# Swapping residues in a minibinder against the Methylococcus head-to-tail stopper

The target is the head-to-tail stopper from Methylococcus.

Target sequence: MDLEAVNAVCLSTFGEPVILWPDRTEPPPVHLTGIVSVPAGLERPGPMGAPRPEADPRLTVRSADLPAIHMGDPLKVRGVPYSIASRIDRLDGLTTLILRPR

Starting binder: MSIEELLEEFFRKRLGKVLSEEDFELVFEMIKTNFKLLLGEGESPEDYRKVLEEKGEKLVKNLKKLIKKEKKRKEEKN

In silico complex, binder last:
């Protein structure tokens, strides 16, 4: 069983569209798929059905799909703009980006 | 019931017939990893159950497609 392919299926199933550099022409926008999560330390949701407070979400993408980025670079998830605050290189071929709301 | 037992029950019931025990164990480890990436830390069994309700059958369907493709590809190599 090809475990890389299994991981790719999981990523495509749980992942969301991401647009890196959404308003740029050089380099142009890059379309990625990534898993978006909210760190546990920001778990103060409102009443059931209320919008959650703004948090510093994490975006996990395939390292092979991620171009050369710089901290502060813009991206959009679900139409919401973020800045890349930091980068965590994982050992499993994935990269996690910590996002800051813009 | 623990979060792992909840996930194992869901996926073994649906994938156990199409994967060897060895392959299931490997696939299940990848499934657990991706659930943790999605839900993060501090999640509850209810959060996992909600994701299973929303995406679990789709994941199973997509994994079955992959499994079928790999069997067909292996047959063509022979």
């Amino acid at each position: 069983m090809d475990l890389e392919a299994v991981n790719a299926v999981c990523l495509s199933t749980f992942g969301e569209p991401v647009i890196l550099w959404p308003d740029r022409t050089e380099p142009p926008p890059v379309h990625l798929t990534g898993i978006v999560s909210v760190p546990a330390g920001l778990e103060r949701p409102g009443p059931m059905g209320a919008p959650r407070p703004e948090a510093d979400p994490r975006l996990t993408v395939r390292s092979a799909d991620l171009p050369a980025i710089h901290m502060g670079d813009p991206l959009k998830v679900r139409g919401v703009p973020y800045s890349i605050a930091s980068r965590i290189d994982r050992l499993d071929g994935l990269t996690t980006l910590i996002l800051r709301p813009r | 019931m623990s979060i792992e037992e909840l996930l194992e029950e869901f996926f073994r019931k649906r994938l156990g017939k199409v994967l060897s025990e060895e392959d299931f164990e490997l696939v299940f480890e990848m499934i657990k990893t991706n659930f943790k990436l999605l839900l993060g830390e501090g999640e509850s069994p209810e959060d996992y159950r909600k994701v299973l309700e929303e995406k679990g059958e789709k994941l199973v369907k997509n994994l079955k497609k992959l499994i079928k493709k790999e069997k067909k590809r292996k047959e063509e190599k022979n």

Every structure and effect described here comes from computer prediction, not from measurement.

## F35I and L38Y

Do you expect the binder swaps F35I and L38Y to push affinity up or down? Far up, the prediction says. Both sit in helix 2 and keep their partners: position 35 meets target F14, and position 38 meets target F14 and I35. Binder V51 also reaches F14, though binder L37 loses a backbone hydrogen bond to target S37. Trimming one side chain while enlarging the other may improve the fit around F14, but neither can be credited alone. This variant becomes the current lead.

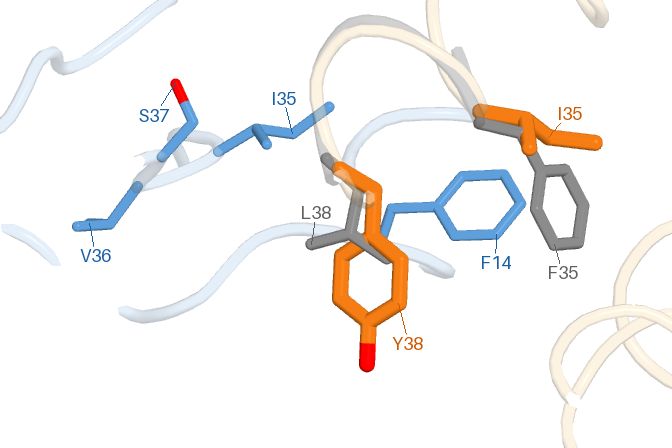
F35I and L38Y beside target F14, I35, V36 and S37, with old side chains gray, new ones orange and target residues blue. Each close-up shows one of several predicted models, with close polar atoms joined by dashes; the text counts only contacts that most of the models share.

## L37I

Is L37I harmful or helpful to the complex? Helpful, as modelled. This helix 2 residue still touches target I35 and T60, but now adds R90 and restores the backbone hydrogen bond to S37. Binder G40 also gains a backbone bond to target A40. Isoleucine's earlier branch may seat this end of the helix better. The swap is kept.

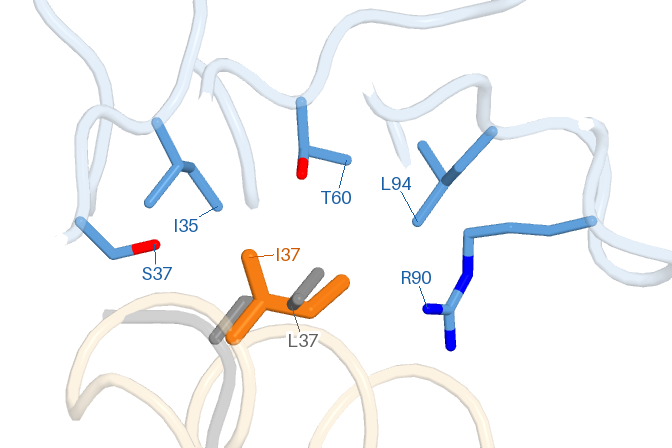
L37I with target I35, S37, T60, R90 and L94.

## G40L

Is G40L an upgrade over the current lead? No, it is a predicted downgrade. In the loop after helix 2, leucine touches target S37 and P39 but gives up the backbone bond to A40. Glycine's flexibility probably permits that close approach, so it stays.

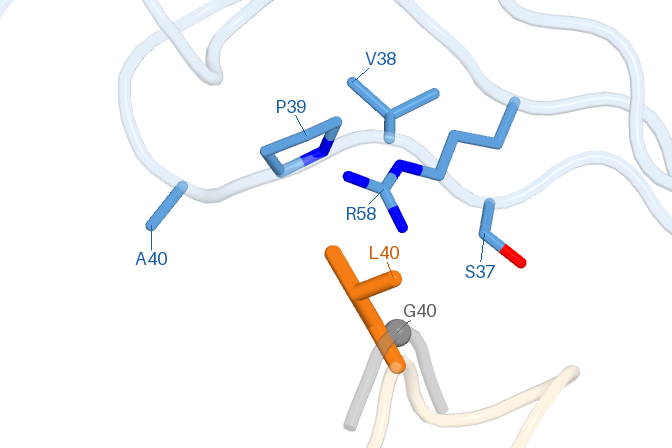
G40L with target S37, V38, P39, A40 and R58.

## M30A

What is the predicted effect of M30A on binding? Positive. Methionine in helix 2 touches target V6 and D92, while alanine keeps only V6. Binder L19 and D23 now engage target M1, and binder E70 no longer lies near the like charge of target D2. Less bulk may let the binder settle more comfortably. This variant is the new lead.

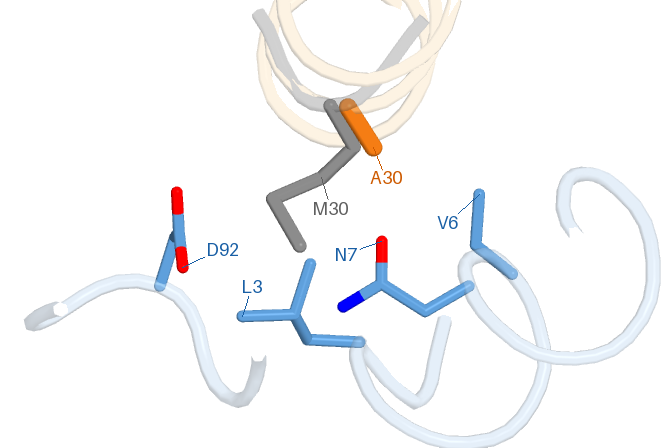
M30A with target L3, V6, N7 and D92.

## K55R and N62D

Which way would you say K55R and N62D together move affinity? Neither way, the prediction suggests. In helix 3, arginine keeps lysine's contacts with target T13 and F14 and adds a hydrogen bond to the T13 backbone. Position 62 only grazes target V9, S12 and T13, before and after. The extra bond brings no evident net gain, and neither swap is kept.

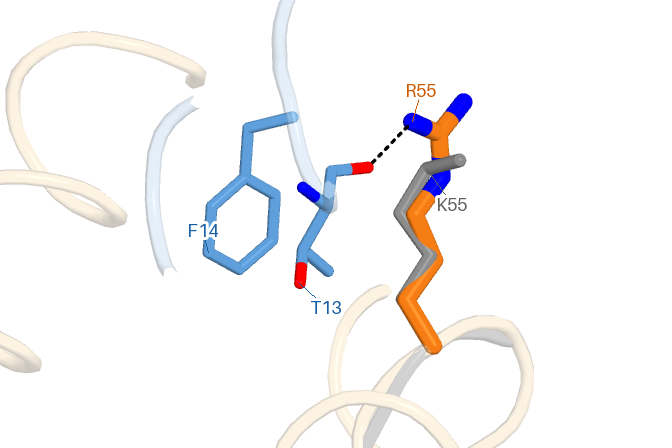
K55R with target T13 and F14.

## V27L

Does V27L harm or help the complex? Neither; the model finds it roughly neutral. Valine in helix 2 rests against target M1 and V6, which leucine merely brushes. Binder L26 picks up M1 as L19 and D23 let go, so contacts at this edge seem exchangeable. V27 remains.

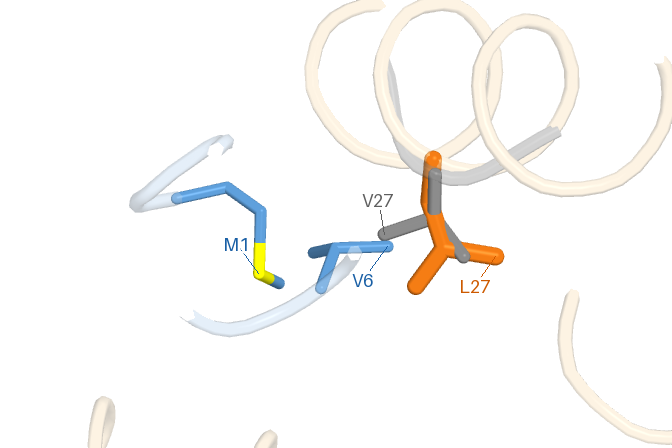
V27L with target M1 and V6.

## L26W

Does L26W improve on the current lead? No, it is computed to be a sideways move. Leucine in helix 2 touches only target L3, whereas tryptophan spreads across M1, D2, L3 and V6. Binder L19 and D23 lose M1, so the large ring may just replace existing contacts. The lead is unchanged.

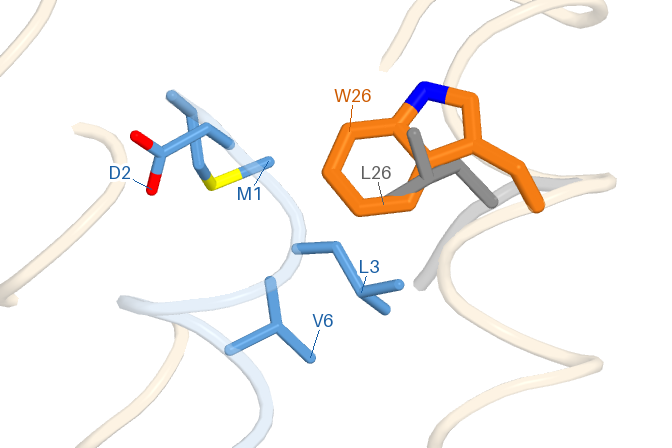
L26W with target M1, D2, L3 and V6.

## Y38R

What is the expected effect of Y38R on binding? Strongly negative. Arginine still reaches target F14 and I35, but it brings a charge and a flexible chain to a hydrophobic patch that tyrosine's ring probably covers better. Binder N34 also loses target I35. Y38 stays.

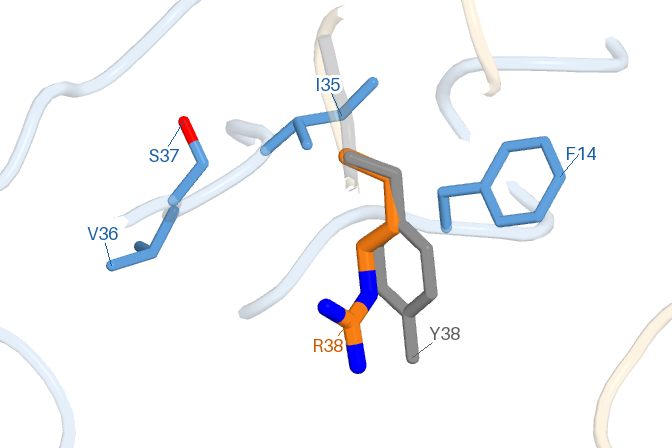
Y38R with target F14, I35, V36 and S37.

## L59H

Would you guess that L59H raises or lowers affinity? Neither, by this prediction. Histidine in helix 3 keeps leucine's contacts with target V9, C10, T13 and F14, and hydrogen-bonds to T13. That bond may offset the cost of burying a polar ring. The swap is not kept.

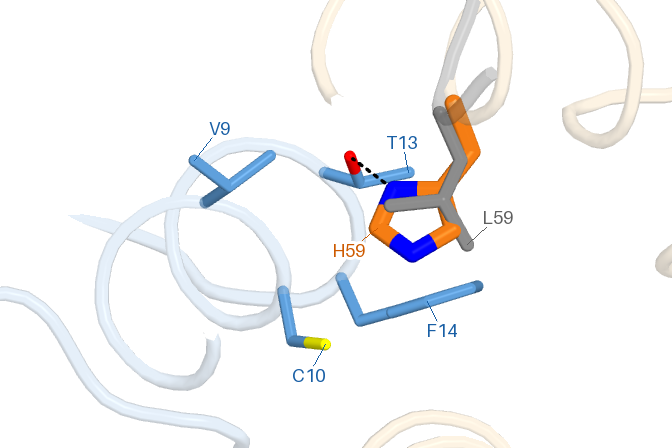
L59H with target V9, C10, T13 and F14.

## A30L and L66K

Are A30L and L66K together harmful or helpful? Harmful, in the model. Leucine at 30 adds target L3 and N7 to its V6 contact. In helix 3, lysine at 66 retains V9 but loses M1, A5 and V6. Renewed bulk at 30 or lost hydrophobic cover at 66 could be responsible, and the pair cannot tell us which. Both are dropped.

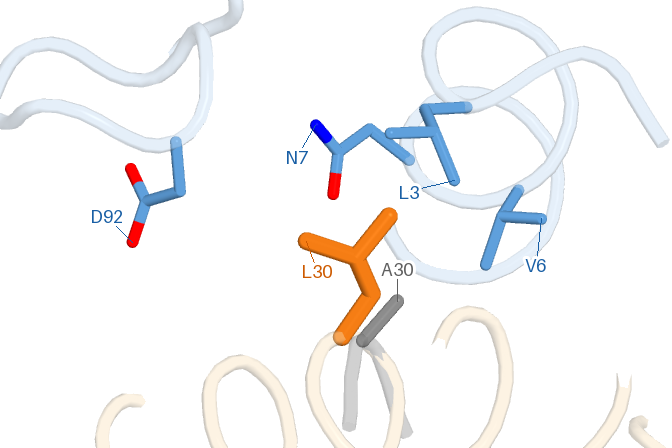
A30L with target L3, V6, N7 and D92.

## L59Y

Is L59Y a step up from the current lead? No, a large step down is predicted. Tyrosine touches the same target residues as leucine, V9, C10, T13 and F14, so those contacts do not explain the fall. Since histidine is tolerated, the larger ring may be too much for the space. L59 remains.

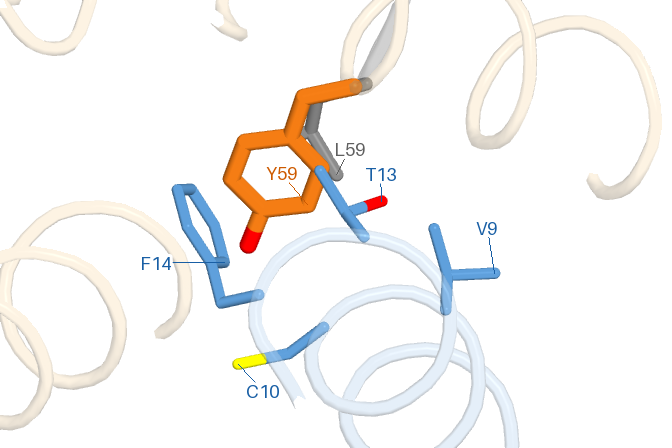
L59Y with target V9, C10, T13 and F14.

## I67V

How is I67V predicted to affect binding? Neutrally. Either side chain touches target M1 from helix 3, so the missing carbon seems to matter little. Binder L19 loses M1 without evident cost. The lead keeps I67.

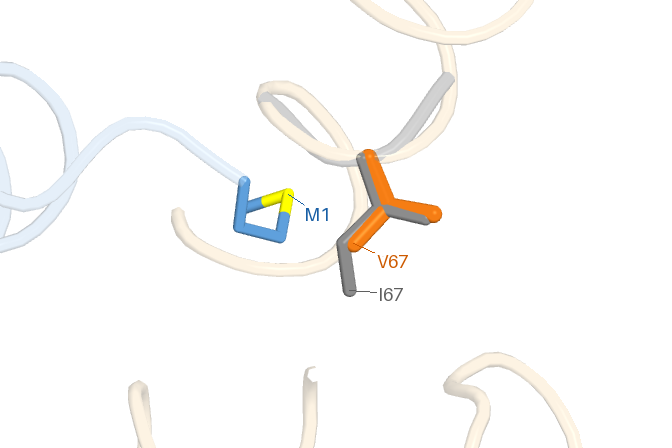
I67V with target M1.

## K55Y

Up or down: where do you think K55Y takes affinity? Nowhere much, according to the calculation. Tyrosine lies against target T13 and F14 as lysine does, which suggests that a nonpolar stretch of side chain matters more here than charge. K55 stays.

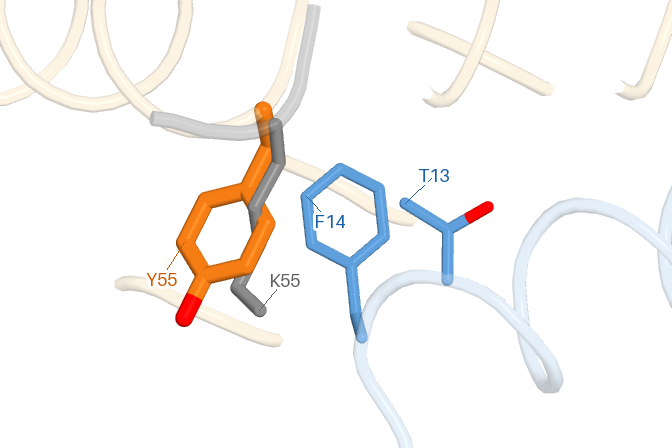
K55Y with target T13 and F14.

## G40I

Does G40I help or hurt the complex? It is predicted to hurt badly. Isoleucine touches target V38 and P39 but, like leucine, forfeits the backbone bond to A40. Branching next to the backbone may restrict the loop even more. Glycine is retained.

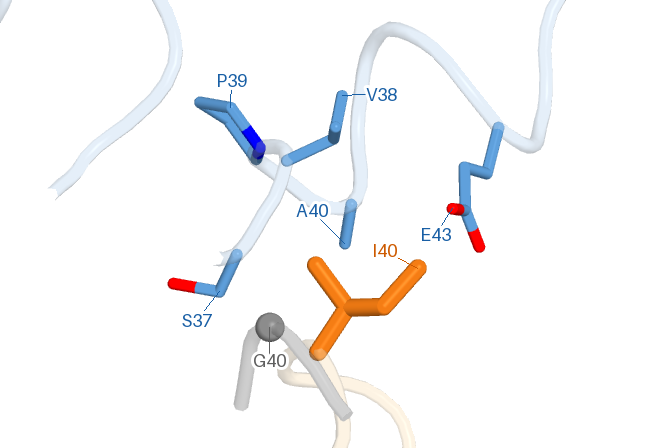
G40I with target S37, V38, P39, A40 and E43.

## L63P and L66G

Do L63P and L66G together upgrade the current lead? No, the modelled downgrade is large. Position 63 shifts from target V9 to V6, and glycine at 66 loses steady contact with M1, A5, V6 and V9. Proline and glycine both tend to destabilize helices, so helix 3 may suffer in shape as well as packing, though the blame cannot be divided. Neither is kept.

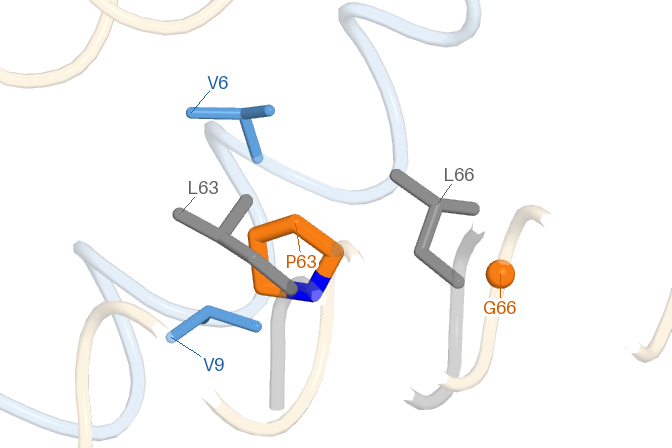
L63P and L66G with target V6 and V9, the old binder laid onto the new pose.

## T33F

What effect on binding does the model give T33F? A sharply negative one. Threonine in helix 2 only skims target R90, D92 and L94. Phenylalanine presses against all three, and binder E41 gains a salt bridge to R90. A bulky ring beside these charged residues may wedge the helix out of its preferred position. T33 stays.

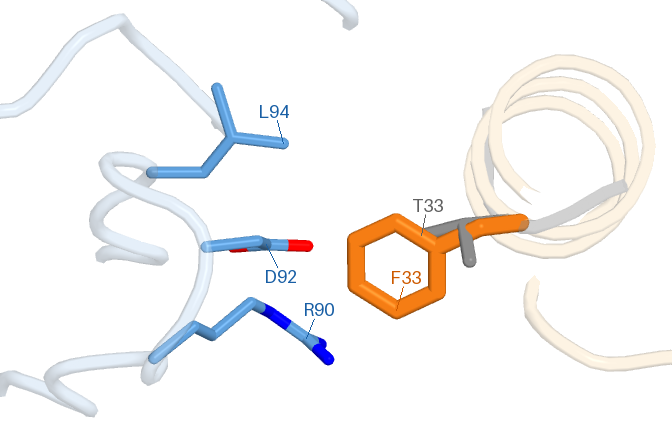
T33F with target R90, D92 and L94.

## T33H

What is your guess for T33H, affinity up or down? Down, in the prediction. Histidine touches and hydrogen-bonds to target D92, and the E41 salt bridge appears again. Polarity may soften the penalty relative to phenylalanine, but both rings trail threonine, pointing to limited room. The lead stands.

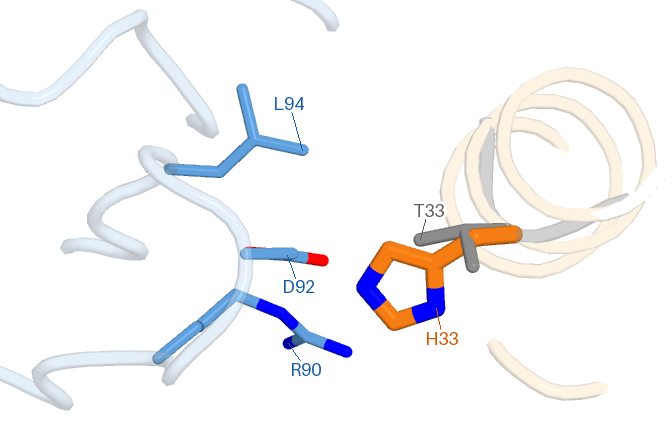
T33H with target R90, D92 and L94.

## N34P

Is N34P good or bad for the complex? Very bad, as computed. Asparagine hydrogen-bonds to target N7 and touches C10, F14 and I35, while proline keeps only C10. Lacking a backbone NH, proline probably also distorts helix 2. N34 remains.

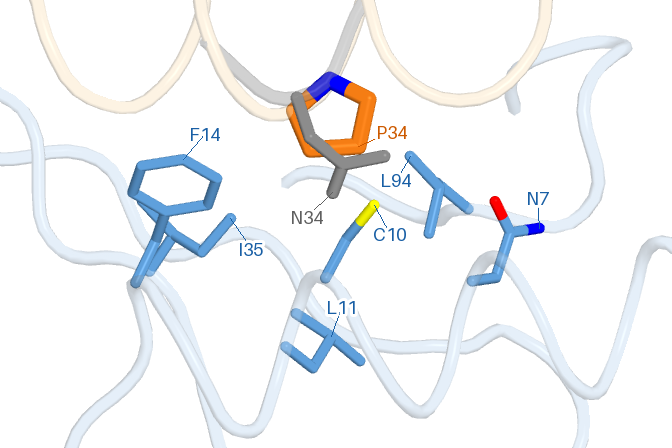
N34P with target N7, C10, L11, F14, I35 and L94.

## What this target wants from a binder

The best design carries M30A, F35I, L37I and L38Y. Its predicted binding is far better than the start's, and its interface is modelled with confidence.

Final binder: MSIEELLEEFFRKRLGKVLSEEDFELVFEAIKTNIKIYLGEGESPEDYRKVLEEKGEKLVKNLKKLIKKEKKRKEEKN

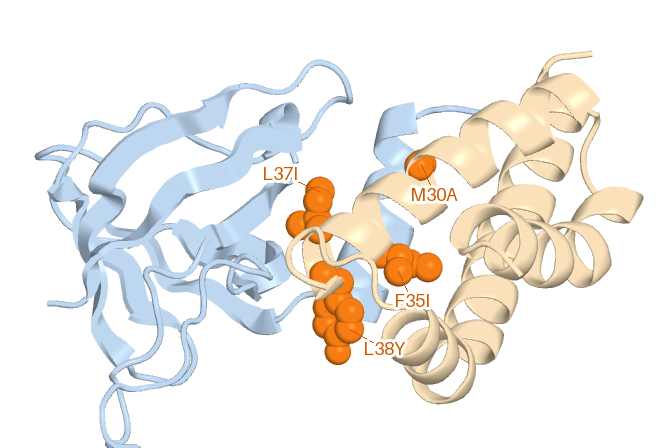
The final complex, with the target pale blue, the binder pale orange and side chains that differ from the start as orange spheres.

The predictions favor a largely hydrophobic face built from binder helices 2 and 3. Binder I35, Y38, V51 and L59 gather around target F14, with Y38 also covering target I35. Binder L59, L63 and L66 follow the target helix bearing V6, V9 and C10. At the end of helix 2, isoleucine is preferred over leucine at 37. Binder N34 supplies a hydrogen bond to target N7, and binder I37 and G40 make backbone bonds to target S37 and A40.

The models also favor small side chains in the binder: alanine at 30, threonine at 33 and glycine at 40. Positions 26, 27, 55 and 67 tolerate the swaps tried, without gain. They disfavor arginine at 38, tyrosine at 59, rings at 33, branched side chains at 40 and helix-breaking residues along the binding face. Extra contacts alone do not make a better predicted binder against this target, and the size and shape of each side chain appear to count for more.